Side-chain substitutions in a minibinder against phosphopantetheine adenylyltransferase

Our starting design is a 63-residue minibinder with three helices, and it sits with its first helix, its third helix and its C-terminal tail against the target, phosphopantetheine adenylyltransferase. Every structure and every change in binding described here is a prediction, and none has been measured.

The target sequence is: MLKVMLPGTFDPPTNGHLDILQRASRLFEAVVVVVAVNPGKANLFDSDERFGMMKALAADLPNVTVSLWDGLIVDYAERYGIRLIVRGVRALADFDYEFELAAMNRTLNPRAETILLPTDQKYSVLRSSVVKDIARFGGAVALMVPPIVAEALRRKLGPAAARGAGNAKADPCTGDS

The starting binder is: SRYSRREKAKIFIEVAERLLKNRVSPEIEEELRELYEEMKEAYDRGDEDAMLILDQLFQFFNN

Modelled complex:
């Protein structure tokens, strides 16, 4: 049985993440989404929120489960006997990073292999950091994230919360003379 | 195979040095450089308590 893990922080999940998840679900018999707790960096959503969003996105995918993990993904792979790690690659600049990560992970856990899936070109510049920046400035993110994630961003940031966070103007920025 | 915390730190440092010499995205480079400098300093001192950030560094790579 080909079982794979799909690790990430998912803060928030994006349409690029969903694309890779759906493709992995079609290619492999079972997929475990591993949501990294990642306590060393400030996340917009806490780990339970990120887990909940990924669980909701996987609800229509019967061969997908979601797990929360505070540790190295290679240790998760060893502990749960998963031999295949799937990573998405957005652009050539990310390939060198993903190659070195895959090599390091194989050194740390020789029983684990990494499979790199190129993301759809329409998501090549789509990162969670970009989504958060646009949402913090009140921009529309509906084309970047699934609807449940767009709703979560509105609740977390909200127009009132964004204005209260020191935004000087409530009106949209326009080009004037 | 099994690696000690110090051996894992050495592996991370070597990977980070190669990545910082090569092309990586600006987002990756900025965070990687900060984590690399912290780990390199702890490693060179032999400070086992400071190497506790190793798990946070590897979580960065798992993102």
């Amino acid at each position: 049985m080909l079982k794979v893990m799909l690790p990430g922080t998912f803060d928030p999940p994006t349409n690029g993440h969903l694309d890779i998840l759906q493709r992995a679900s079609r290619l492999f018999e079972a997929v475990v989404v591993v949501v990294a707790v990642n306590p060393g960096k400030a996340n917009l959503f806490d780990s339970d929120e990120r887990f909940g969003m990924m669980k909701a996105l996987a609800a229509d995918l019967p061969n997908v489960t979601v797990s929360l993990w505070d540790g190295l993904i290679v240790d998760y792979a060893e502990r749960y006997g998963i031999r295949l790690i799937v990573r998405g690659v957005r652009a050539l600049a990310d390939f060198d990073y993903e190659f070195e990560l895959a090599a390091m992970n194989r050194t740390l856990n020789p029983r684990a292999e990494t499979i790199l899936l190129p993301t759809d070109q329409k998501y090549s510049v789509l990162r969670s950091s970009v989504v958060k920046d646009i949402a913090r400035f009140g921009g529309a993110v509906a084309l970047m994230v699934p609807p449940i994630v767009a709703e979560a961003l509105r609740r977390k940031l909200g127009p009132a919360a964004a204005r209260g966070a020191g935004n000087a103007k409530a009106d949209p920025c326009t080009g004037d003379s | 195979s099994r690696y000690s915390r110090r051996e894992k730190a050495k592996i991370f440092i070597e990977v980070a040095e190669r990545l910082l010499k090569n092309r990586v995205s600006p987002e990756i480079e900025e965070e990687l450089r900060e984590l690399y400098e912290e780990m390199k300093e702890a490693y060179d001192r032999g400070d086992e308590d400071a190497m506790l950030i190793l798990d946070q560094l590897f979580q960065f790579f798992n993102n």

From the binder's first helix, V15 rests on target M104, L19 lies against target Y97 and E100, and R18 forms a salt bridge with that same glutamate. Binder loop residues Y3 and I28 touch target L108 and Y97, respectively, while E31 in the second helix pairs with target K41. In the third helix, F58 covers target L72, M104 and L108, and Q59 hydrogen bonds to target D70 and the backbone of N38. The tail sets F61 against target Y97 and L101, N62 against target I73, and N63 against target T9.

Each step makes a substitution in the best design so far, which we call the parent.

We begin with Q59N in the third helix, and it ranks about level with the parent. Asparagine keeps the amide that glutamine offers to target N38 and D70, on a side chain one carbon shorter. The variant cannot be placed reliably on the target, so we cannot tell whether those hydrogen bonds survive.

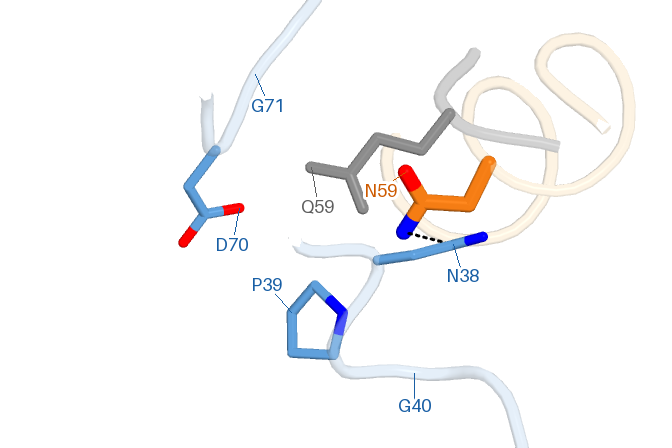
Binder Q59N, with the old side chain in gray, the new one in orange, and target N38, P39, G40, D70 and G71 in blue. Throughout, dashed lines are the polar contacts of just the one model drawn; only those that persist from model to model count as bonds in the text.

With L19Y in the first helix, predicted binding is weaker. The parent's leucine fits against target Y97 and E100, and a larger, more rigid ring may be hard to accommodate there. That remains a guess, because the variant's position is uncertain.

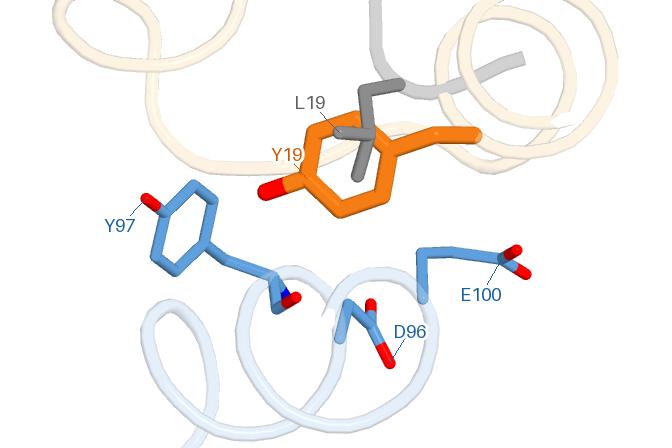
Binder L19Y beside target D96, Y97 and E100.

Next, E27M, in the loop after the first helix, scores below the parent. The glutamate has no consistent partner on the target, and the methionine variant gives no trustworthy model of the complex. A charge is exchanged for a hydrophobic group, but the contacts do not explain the drop.

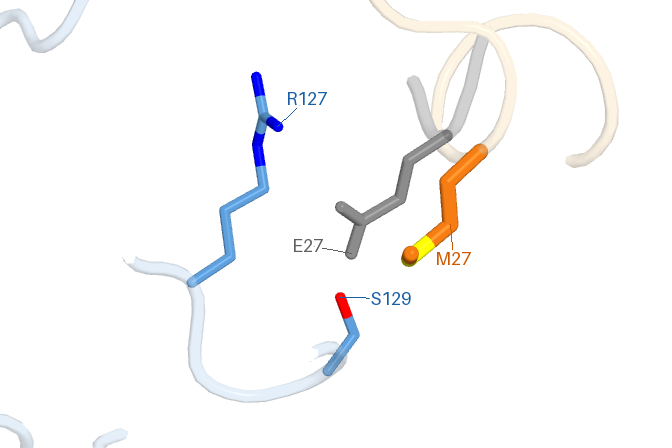
Binder E27M, overlaid on the parent's pose, near target R127 and S129.

F58Y adds a hydroxyl to a ring in the third helix, and computed binding hardly moves. Where phenylalanine touches target L72, M104 and L108, tyrosine keeps only L72. Either aromatic residue appears acceptable in this arrangement, and the starting design remains the parent.

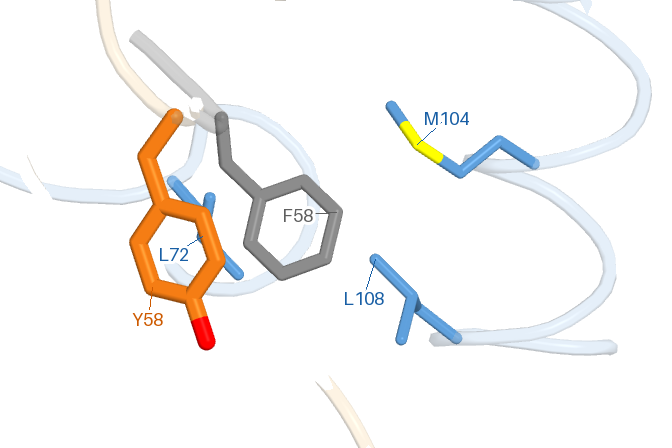
Binder F58Y with target L72, M104 and L108.

On the same helix, Q56E leaves the ranking essentially unchanged. Glutamine only grazes target G40, and glutamate holds no lasting contact. Elsewhere, binder R2 and F12 pick up target P110 and L108, respectively, while binder F58 lets go of target M104 and L108, so gains and losses may offset each other.

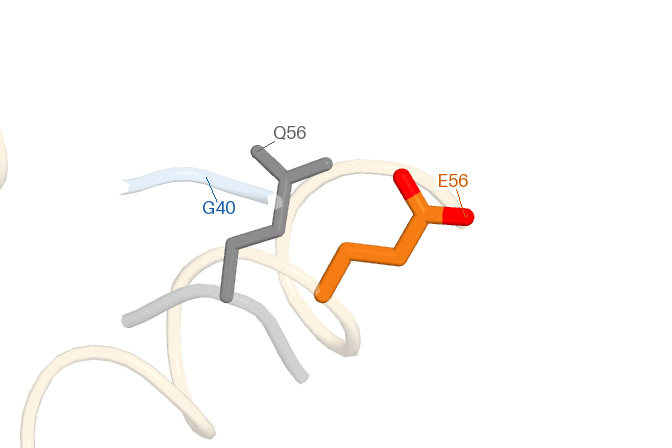
Binder Q56E next to target G40.

Now take R23G, in the loop after the first helix, which scores far above the parent. Locally there is little to see: arginine brushes target A93 and D96, and glycine brushes only D96. The binder as a whole shifts, however. Its F12 reaches target L108, its L52 meets target L72, and its Q56 hydrogen bonds to the backbone of target G71, while its F58 leaves target L72 and L108.

Glycine has no side chain and allows backbone angles that other residues disfavor, so it plausibly lets the loop, and with it the binder, settle differently. We carry R23G forward.

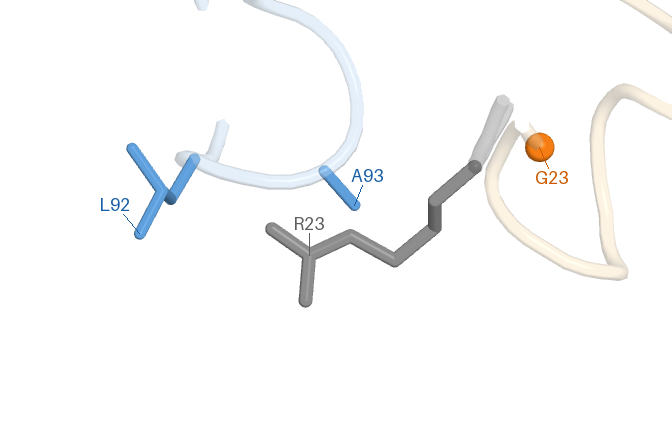
Binder R23G near target L92 and A93.

At the binder's C-terminus, N63D scores about the same as this new parent. In the shifted pose, the asparagine's backbone hydrogen bonds to target H17, whereas aspartate bonds to target T9, including its backbone. Binder L52 loses target L72, and binder Q59 loses a hydrogen bond to target N105. The exchange brings no net benefit, and asparagine stays.

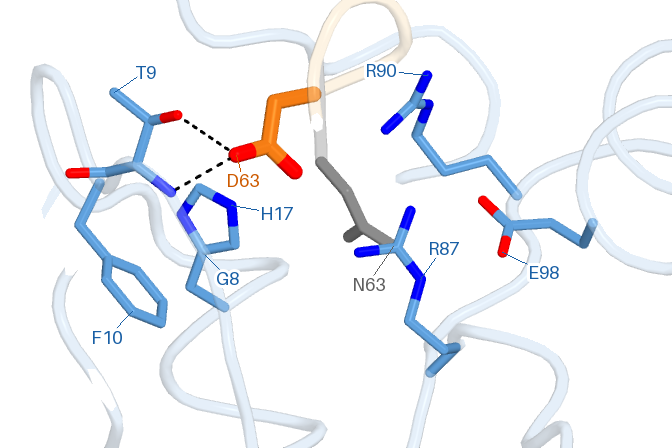
Binder N63D among target residues including T9, H17, R87 and R90.

D55M, in the third helix, makes predicted binding much stronger. Aspartate scarcely reaches target L72, but methionine packs against it. A carboxylate is costly to bury beside a leucine, so a flexible nonpolar chain probably suits this spot much better. The backbone of binder Q59 also gains a hydrogen bond to target Y97, although Q59 loses its bond to target N105 and binder F12 loses target L108. The parent is now R23G/D55M.

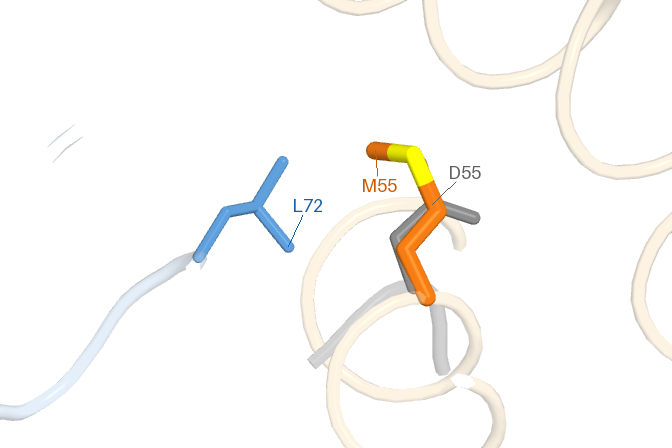
Binder D55M beside target L72.

One turn along the helix, F58Q sends computed binding sharply down. In this parent the phenylalanine lies against target Y97 and M104, with its backbone hydrogen bonded to Y97. No dependable pose emerges for glutamine. Since tyrosine was tolerated here, albeit before the shift, the likely need is for a large ring or similar nonpolar surface, which an amide cannot supply.

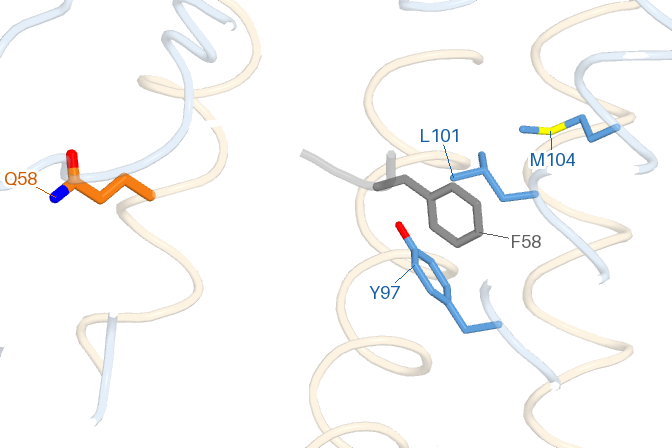
Binder F58Q, superimposed on the parent's pose, with target Y97, L101 and M104.

Back in the first helix, K8Y ranks worse than the parent. Lysine forms a salt bridge with target D75, and tyrosine trades it for packing on target L72 and L108. Meanwhile binder F12 and M55 both lose target L72. New contacts appear, including a salt bridge from binder E34 to target K41, but they seem not to repay the lost charge pair and the displaced packing.

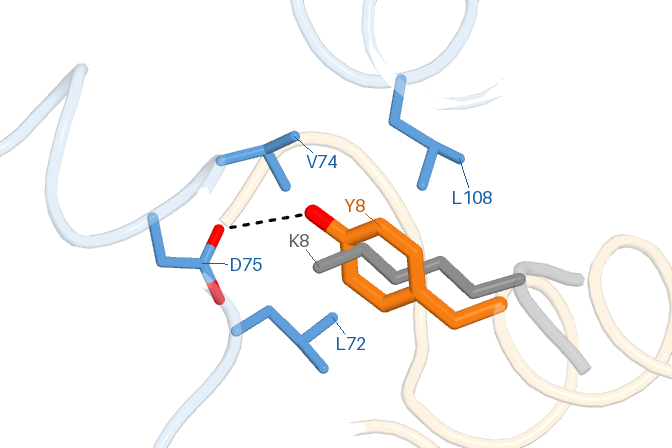
Binder K8Y with target L72, V74, D75 and L108.

We return to Q59N, this time on R23G/D55M, and predicted binding is weaker. Here glutamine packs against target L72 and I73 and hydrogen bonds to the backbones of target G71 and I73, while its own backbone bonds to target R87 and Y97. Asparagine keeps the packing, but of those bonds only the one to I73. The same substitution was neutral in the starting design, which suggests that glutamine's extra reach matters once it sits in this network.

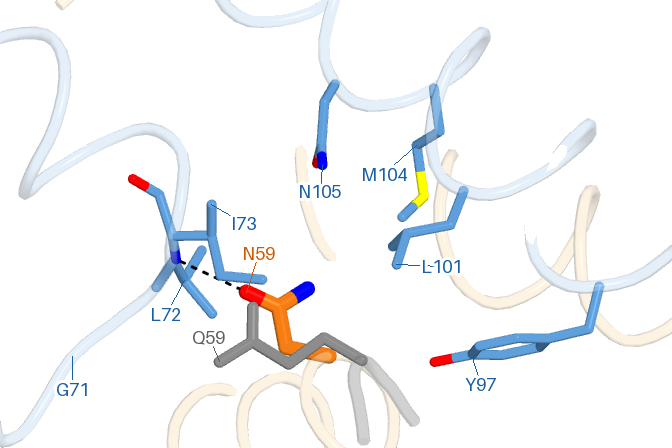
Binder Q59N among target residues including G71, L72, I73 and Y97.

Computed binding goes down with N63L at the end of the tail. In the current parent, asparagine touches target T9 and hydrogen bonds to its backbone. Leucine's side chain cannot make that bond, and it merely skims target H17, R87 and R90. Among other rearrangements, binder Q56 loses its hydrogen bond to target D70. With aspartate tolerated earlier, this site seems to prefer a small polar residue.

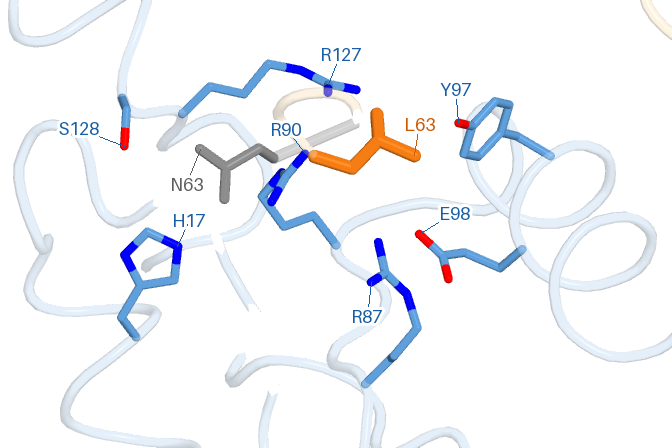
Binder N63L near target residues including H17, R87 and R90.

The next step, F12Y in the first helix, scores on a par with the parent. Both rings lie against target L72 and M104. The added hydroxyl finds no new partner and apparently costs little, so the parent keeps its phenylalanine.

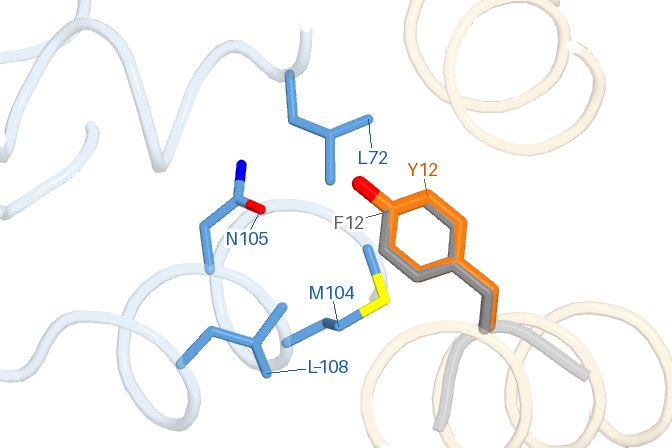
Binder F12Y with target L72, M104, N105 and L108.

In the tail, F61N scores below the parent. Phenylalanine leans on target Y97 and hydrogen bonds to it through the backbone, whereas asparagine makes no persistent contact. The third helix adjusts too: binder Q59 loses its backbone bond to target Y97, and binder L57 moves from target G40 to N38. A nonpolar side chain at position 61 may help hold this stretch of backbone against the tyrosine.

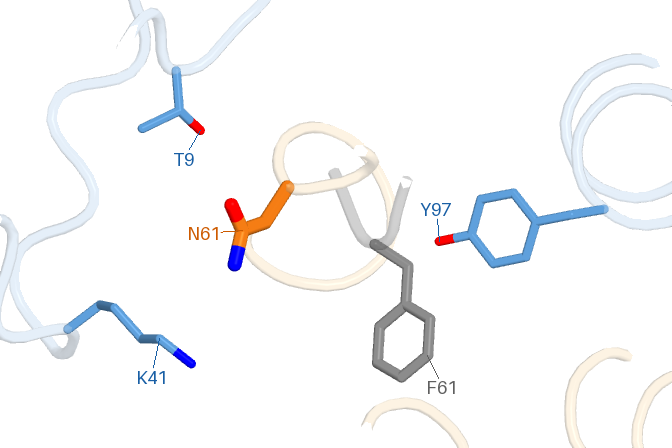
Binder F61N with target T9, K41 and Y97.

At the same position, F61L scores above the parent. Leucine keeps both the packing and the backbone hydrogen bond with target Y97, so hydrophobic character appears sufficient without an aromatic ring. The smaller side chain may fit more easily, though the unchanged contacts do not show why it wins. The parent becomes R23G/D55M/F61L.

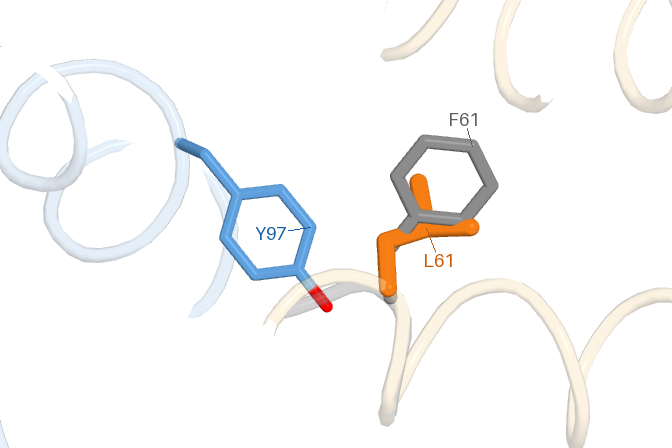
Binder F61L beside target Y97.

With E27Y, in the loop after the first helix, predicted binding holds steady. In this parent glutamate forms a salt bridge with target R127, which tyrosine only just reaches, so that bridge may contribute little. Methionine here ranked worse, but in a different parent, and the two results give no simple rule for the position.

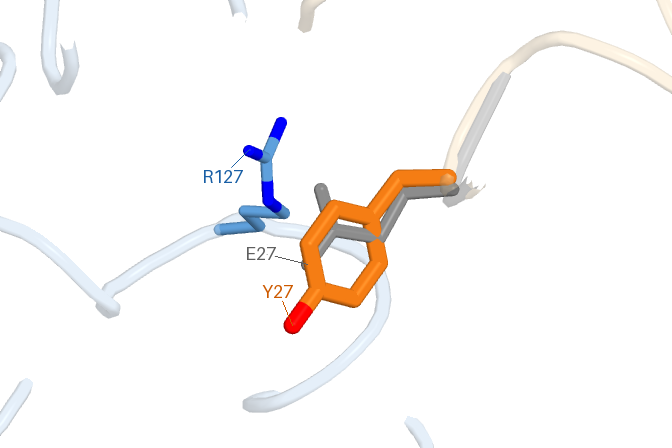
Binder E27Y next to target R127.

R18H, in the first helix, ranks alongside the parent. Arginine packs against target E100 and forms a salt bridge with it, while histidine keeps the packing and offers a hydrogen bond. Either polar partner seems to satisfy the glutamate, and arginine is retained.

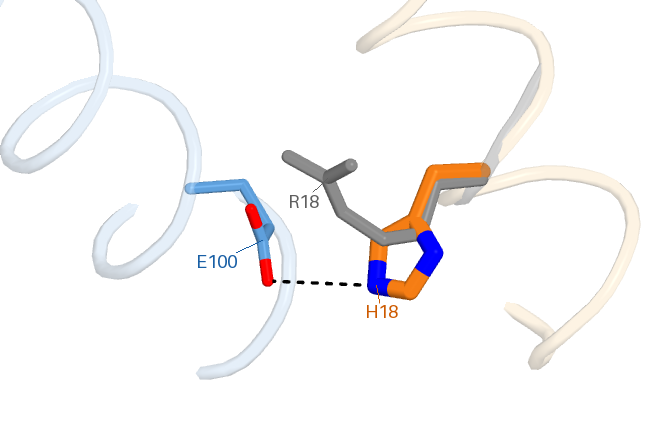
Binder R18H beside target E100.

The best design overall is therefore R23G/D55M/F61L. It ranks far better than the start, and its interface is predicted with confidence.

Its sequence is: SRYSRREKAKIFIEVAERLLKNGVSPEIEEELRELYEEMKEAYDRGDEDAMLILMQLFQFLNN

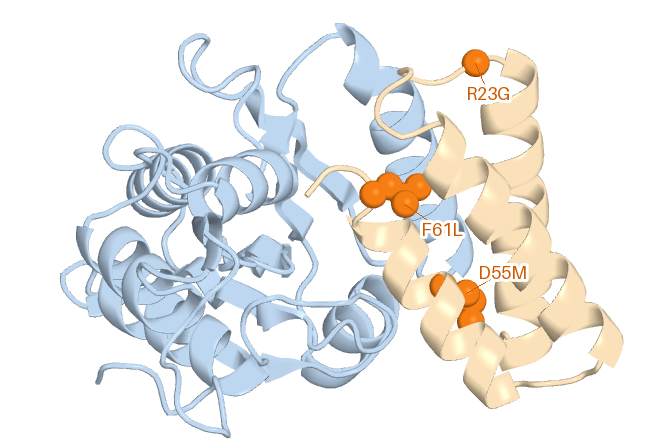
The whole final complex, with the target in pale blue, the binder in pale orange, and the substitutions R23G/D55M/F61L as orange spheres.

So what does this target want from a binder? The predictions favor nonpolar cover over target L72, Y97, L101 and M104. On the binder, that means methionine rather than aspartate at 55, joining L52 on target L72, and an aromatic ring at 58, over target L101 and M104. It also means a hydrophobic residue at 61 against target Y97, with leucine the best of those tried. The first helix completes the patch with I11, V15, L19 and either phenylalanine or tyrosine at 12.

Around that patch, the predictions favor binder lysine at 8 opposite target D75, glutamine at 59 to reach the backbone of target G71 and I73, and a small polar residue at 63 near target T9. They also favor glycine at binder position 23, even though it hardly meets the target, while position 18 accepts arginine or histidine. The binder substitutions they disfavor are polar amides at 58 or 61, tyrosine at 8, a shortened side chain at 59 in the final pose, leucine at 63 and, at least in the starting design, tyrosine at 19 or methionine at 27.